# Side-chain chemistry of a minibinder against a Burkholderiales immunity protein domain

A loop threonine stood out at this site, offering both its backbone and its hydroxyl group for hydrogen bonds. It belongs to the target, an Immunity protein 35 domain-containing protein from Burkholderiales, possibly represented here by a single domain. All structures and binding effects were computed, and none was measured.

Target: MTTQHTADEAVQAYLRRLEQAMDNFGSALPVNANRPPHQLAITSIDEHDFGWVYFYDSAEYVKTGDFLHSLAGNAPVIVDRTTCKLYSCGTAHPVEYYVEEFRKGVRRPL

Starting binder: NEEEELALKLFKLVYKRFEKALKKTKSERVKARFKFQKKKIEKIIKNGIDLRNMFRLLPSLLRFVRDVEEEEKRKQ

Backbone model:
């Protein structure tokens, strides 16, 4: 059985991988020279019988409240309590839609 | 410069697909989430400035477009 501490560690590792992908996007272009590294922060965690749903956003938005820095494509992450596998939600529907897909077993793990 | 002009052209093409995807979205919560991003994008296109924010937004737009388009594909 997965603890929330173990789920936190798995999600943080995933967020660090996302940060690296964001840092790499467009990195060869002069307009992006010397841009600060991207940082993501967990903003809330909803607990369910199956596990947890983690929400995240940019650390800059969390610190400043400036909506300009908020992310739009930051799909929540589901952690299965039984397996500790992570499942990404999509962005086309509210999170509840993707939780239902997870419960039905139709989403694939990350 | 030429690289910035190419990047802006590509951004405009993605934005056109984003607008189409947003019209197909039925959830008002999803629409509201992207309405602020839409206003930011329109300022970038109109003024040709703030290319760093363009690169911050582009992966999010592409993710949304692909999610909507893949869902349509499954319904066929």
């Amino acid at each position: 059985m997965t603890t929330q501490h173990t789920a936190d560690e798995a999600v943080q590792a995933y967020l660090r991988r996302l940060e690296q992908a964001m840092d790499n996007f467009g990195s060869a272009l002069p307009v992006n020279a010397n841009r600060p590294p991207h940082q993501l922060a967990i903003t809330s965690i909803d607990e369910h019988d199956f596990g947890w749903v983690y929400f995240y956003d940019s650390a800059e938005y969390v610190k400043t409240g400036d909506f300009l820095h908020s992310l739009a494509g930051n799909a929540p992450v589901i952690v299965d309590r039984t397996t500790c596998k992570l499942y990404s939600c999509g962005t086309a529907h509210p999170v509840e839609y993707y939780v239902e897909e997870f419960r039905k077993g139709v989403r694939r793990p990350l | 410069n030429e690289e910035e002009e190419l990047a802006l052209k590509l951004f405009k093409l993605v934005y056109k697909r984003f607008e189409k995807a947003l019209k197909k979205t039925k959830s008002e919560r999803v629409k509201a989430r992207f309405k602020f991003q839409k206003k930011k994008i329109e300022k970038i296109i109109k003024n040709g400035i703030d290319l760093r924010n363009m690169f911050r937004l582009l992966p999010s737009l592409l993710r949304f477009v692909r999610d909507v388009e893949e869902e349509e594909k499954r319904k066929q």

The 76-residue binder began with its second and third helices against the target's T91 loop, the stretch from F67 to G73, and a hydrophobic patch around F25. Each mutant was made from, and compared with, the best design so far, called the parent. Substitutions were made in pairs, so explanations of their individual effects are inferences.

## 1. L57Q/P59A

Under L57Q/P59A, predicted affinity moved upward. In helix 3, L57 had lacked a steady partner, whereas the glutamine amide hydrogen-bonded to the backbone of target L68 and S70. A59 packed on target F25 as proline had, and probably suited the helix better. The pose also shifted, bringing helix 1 onto target L29 and V31. This mutant became the parent.

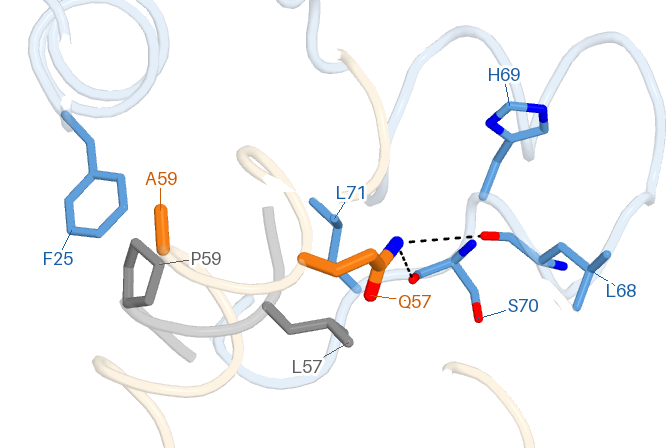
L57Q/P59A near target F25, L68 and S70, with old side chains gray, new ones orange and target residues blue. The close-ups each come from a single predicted structure, whose polar contacts are dashed; a bond that most other predictions lack is treated as absent in the text.

## 2. R52P/R63K

The outcome of R52P/R63K was no real change in predicted binding. In helix 3, R52 had hydrogen-bonded to the backbone of target P36 and P37 and formed a salt bridge with target E60; proline only packed on target R35. K63 rested on target G73 without arginine's hydrogen bond. These polar links appeared dispensable here, and the parent was kept.

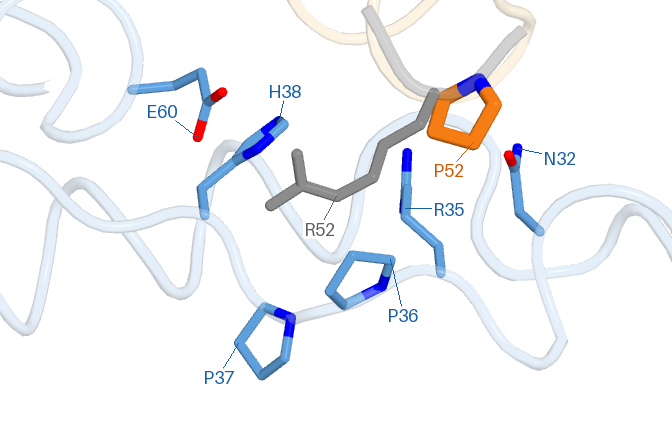
R52P with target R35, P36, P37 and E60.

## 3. Q57I/R63N

With Q57I/R63N, modelled affinity fell far below the parent's. Isoleucine could not make glutamine's hydrogen bonds and only grazed target L68, while the shorter N63 scarcely reached target G73. Since lysine had been tolerated at 63 without a hydrogen bond, losing Q57 was a plausible cause.

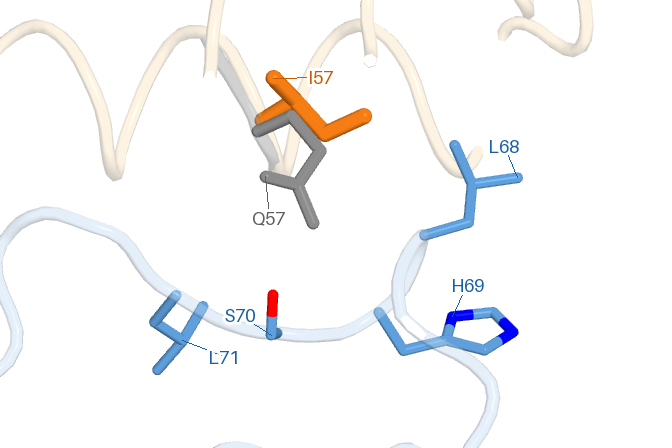
Q57I beside target L68 and S70.

## 4. Q37F/E71H

Under Q37F/E71H, computed affinity dropped sharply. F37 in helix 2 packed on target A72, as glutamine had, so the ring found no new partner. Late in helix 3, H71 kept a hydrogen bond to target H93 but lost glutamate's bond to Y97 and its packing on A92. A carboxylate may bridge those target residues better.

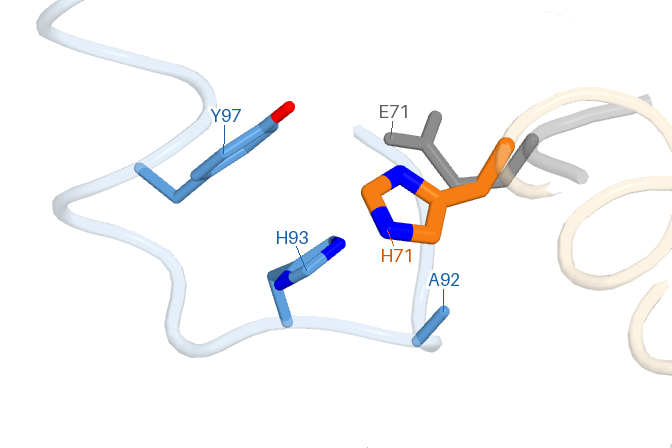
E71H with target A92, H93 and Y97.

## 5. F64S/D67I

The outcome of F64S/D67I was a large predicted loss of binding. In helix 3, F64 had covered target A72 and T91, and D67 had hydrogen-bonded to the threonine's backbone and side chain. S64 offered T91 a hydrogen bond without that packing, and I67 merely lay against target G90. Swapping the polar and hydrophobic roles apparently suited this loop poorly.

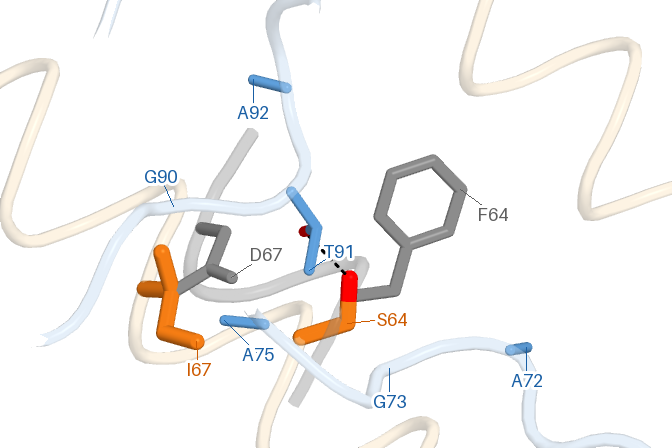
F64S/D67I near target A72, G90 and T91.

## 6. R29S/E71Y

For R29S/E71Y, predicted affinity was greatly lowered. Early in helix 2, R29 had hydrogen-bonded to the backbone of target T91 and A92 and packed on H93 and P94; serine held no lasting contact. Y71 lay against target H93 and Y97 without glutamate's hydrogen bonds. Either change could have loosened the hold on this loop.

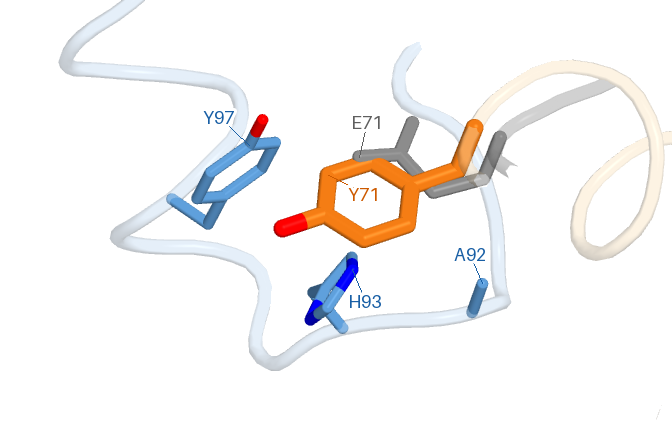
E71Y beside target A92, H93 and Y97.

## 7. R52S/N53S

Under R52S/N53S, modelled affinity moved downward. S52 only brushed target N32 and R35. Its helix 3 neighbor S53 lost asparagine's hydrogen bond to the target L68 backbone and its packing on H69. Because R52P had been tolerated despite shedding most of arginine's contacts, N53 may have been the greater loss.

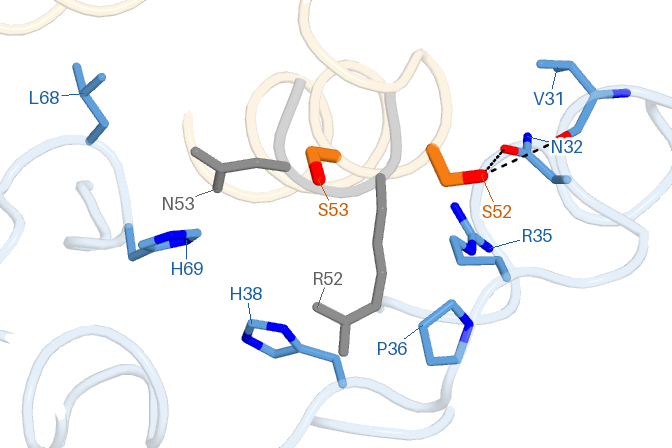
R52S/N53S near target N32, R35, L68 and H69.

## 8. R29Y/R56K

The outcome of R29Y/R56K was a gain in predicted binding. Y29 gave up arginine's backbone hydrogen bonds and packed along target A92, H93 and P94, a surface plausibly suited to a broad ring. In helix 3, K56 kept arginine's packing on target M22, H38 and L71, its salt bridge to E60 and its hydrogen bond to H69, and added packing on target S58. This mutant became the parent.

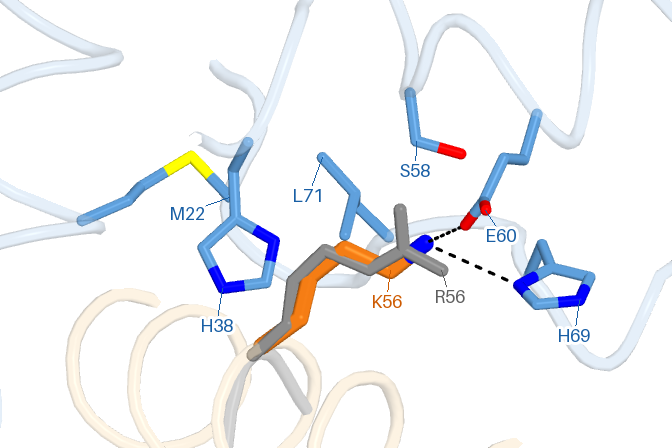
R56K among target M22, H38, S58, E60, H69 and L71.

## 9. R33H/F64R

With R33H/F64R, computed affinity was lower than the parent's. From helix 2, R33 had hydrogen-bonded to the backbone of target A72 and T91, whereas histidine hardly reached A72. R64 took over those bonds but lacked phenylalanine's packing on A72. Relocating the arginine apparently did not make up for the ring.

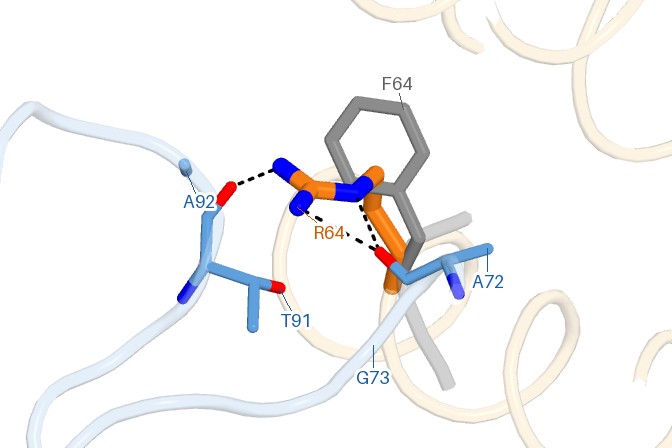
F64R with target A72 and T91.

## 10. R33D/K56T

Under R33D/K56T, predicted affinity fell steeply. Aspartate, short and unable to donate hydrogen bonds to backbone carbonyls, made no steady contact. T56 hydrogen-bonded to target R35 and H38 but lost the E60 salt bridge and most of lysine's packing. Both positions seemed to need reach, and perhaps positive charge.

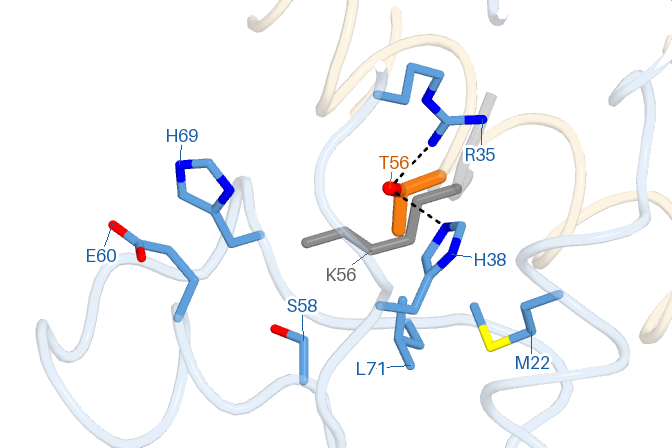
T56 in place of K56 among target M22, R35, H38 and E60.

## 11. V30W/I44L

The outcome of V30W/I44L was a large loss in modelled binding. Both helix 2 positions kept their target partners, with W30 on A92 and L44 on L68. Tryptophan may have been too bulky, but the contacts did not explain the drop.

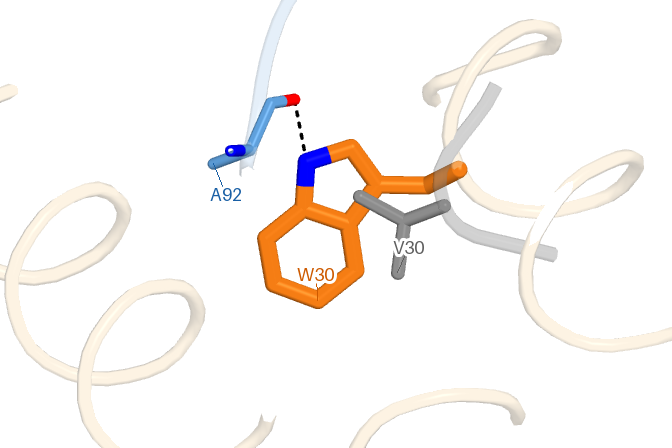
V30W against target A92.

## 12. E3K/L51A

For E3K/L51A, predicted affinity was lowered. E3 in helix 1 had packed on target V31, and L51 in helix 3 on target V31 and R35. Neither replacement held a contact, and binder L6 left target L29, suggesting that this edge of the interface had loosened.

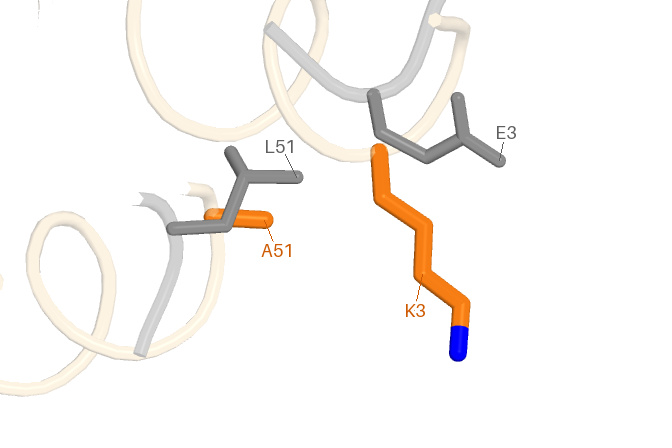
E3K/L51A with the old binder laid onto the new pose and no target residue close enough to draw.

## 13. S27L/K56R

Under S27L/K56R, computed affinity declined. In the loop before helix 2, serine had grazed target A92, while leucine packed on H93. R56 retained only packing on target M22, losing the links to E60 and H69. Arginine had made those links in an earlier parent, so their loss probably depended on context.

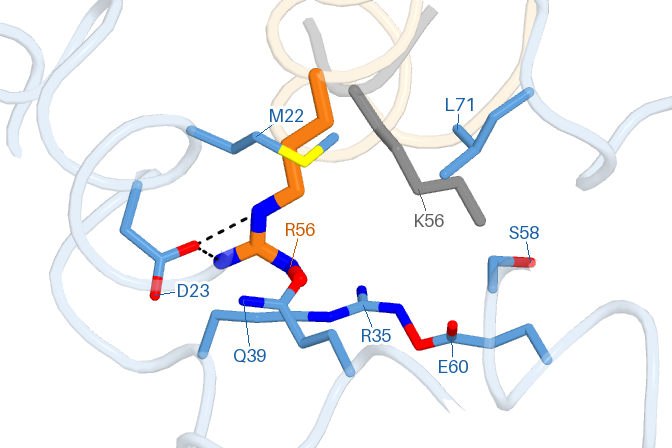
K56R near target M22, S58, E60 and L71.

## 14. E3Y/R74D

The outcome of E3Y/R74D was weaker predicted binding. Y3 packed on target L29 and P30 instead of V31. At the end of helix 3, R74 had formed a salt bridge with target E101 while lying near the like-charged R107; aspartate engaged neither. The bridge may have been worth more than the repulsion cost.

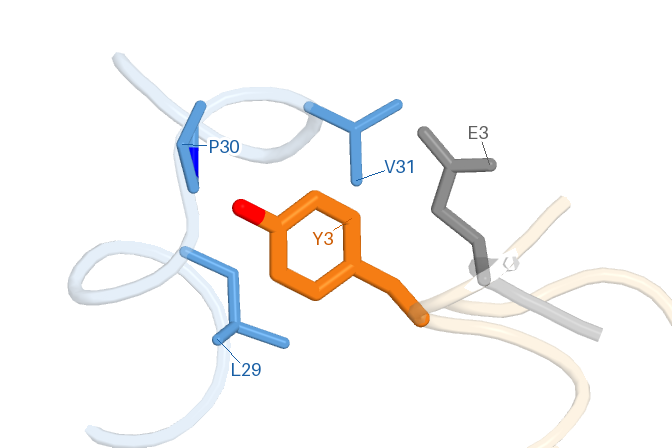
E3Y beside target L29, P30 and V31.

## 15. V30K/L58V

With V30K/L58V, modelled affinity fell well below the parent's. K30 still packed on target A92, and V58 in helix 3 on target F25. A charge against alanine or thinner cover over phenylalanine could have been costly, though the contacts left the cause unclear.

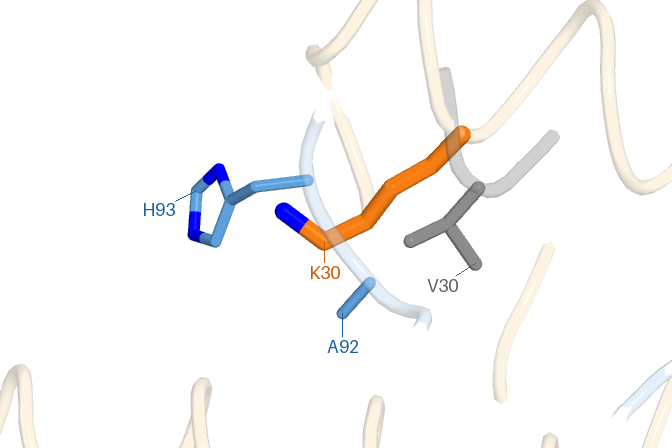
V30K with target A92 and H93.

## 16. Y29H/E71H

Under Y29H/E71H, predicted affinity moved downward. H29 kept tyrosine's packing partners and added hydrogen bonds to the backbone of target T91 and H93. H71 again lost target A92 and Y97. Every mutant that replaced binder E71 fared worse, pointing toward that glutamate without isolating it.

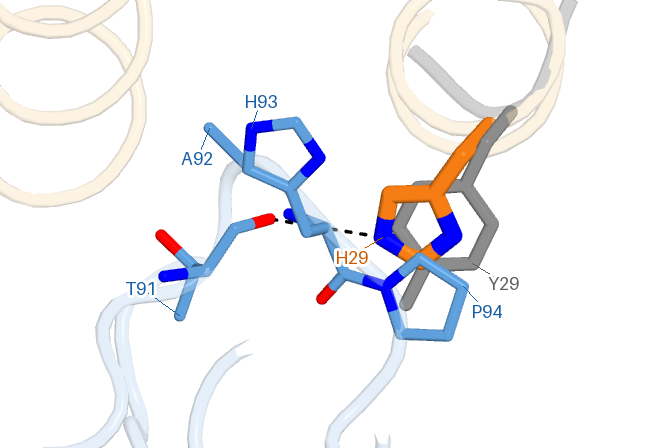
Y29H along target T91, A92, H93 and P94.

## The resulting design

The best design was mutant 8, carrying R29Y/R56K/L57Q/P59A. It was predicted to bind far better than the starting design, and its modelled interface was confident.

Final binder: NEEEELALKLFKLVYKRFEKALKKTKSEYVKARFKFQKKKIEKIIKNGIDLRNMFKQLASLLRFVRDVEEEEKRKQ

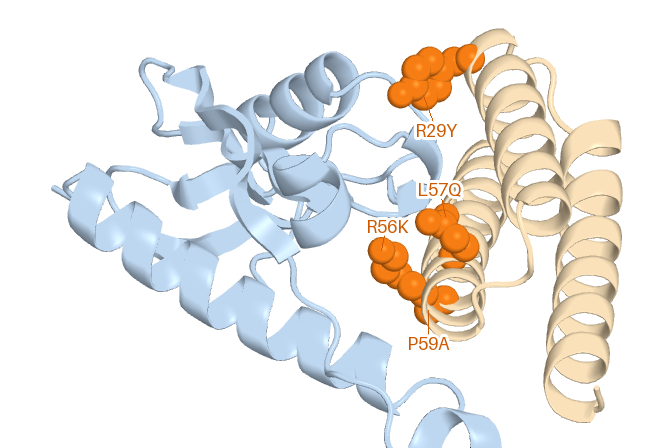
The final complex, with the target pale blue, the binder pale orange and side chains that differ from the start as orange spheres.

## What the target wants from a binder

Around the target's T91 loop, the predictions favored a mix of packing and hydrogen bonding from the binder: tyrosine at 29, compact valine at 30, a long donor such as arginine at 33, phenylalanine at 64, and carboxylates at 67 and 71. Along target L68 to S70, they favored amides at binder 53 and 57. Long basic side chains at binder 56 and 74 suited target E60 and E101. Binder L51, F55, L58 and A59 covered the hydrophobic patch of target F25, L29 and V31.

Binder positions 52 and 63 tolerated proline and lysine together. Otherwise, the predictions argued against shortening the long polar side chains, replacing hydrogen-bonding groups at 57, 67 or 71 with hydrophobic ones, and putting bulk or charge at 30. Each preference rested on paired substitutions, and new contacts alone did not ensure better predicted binding.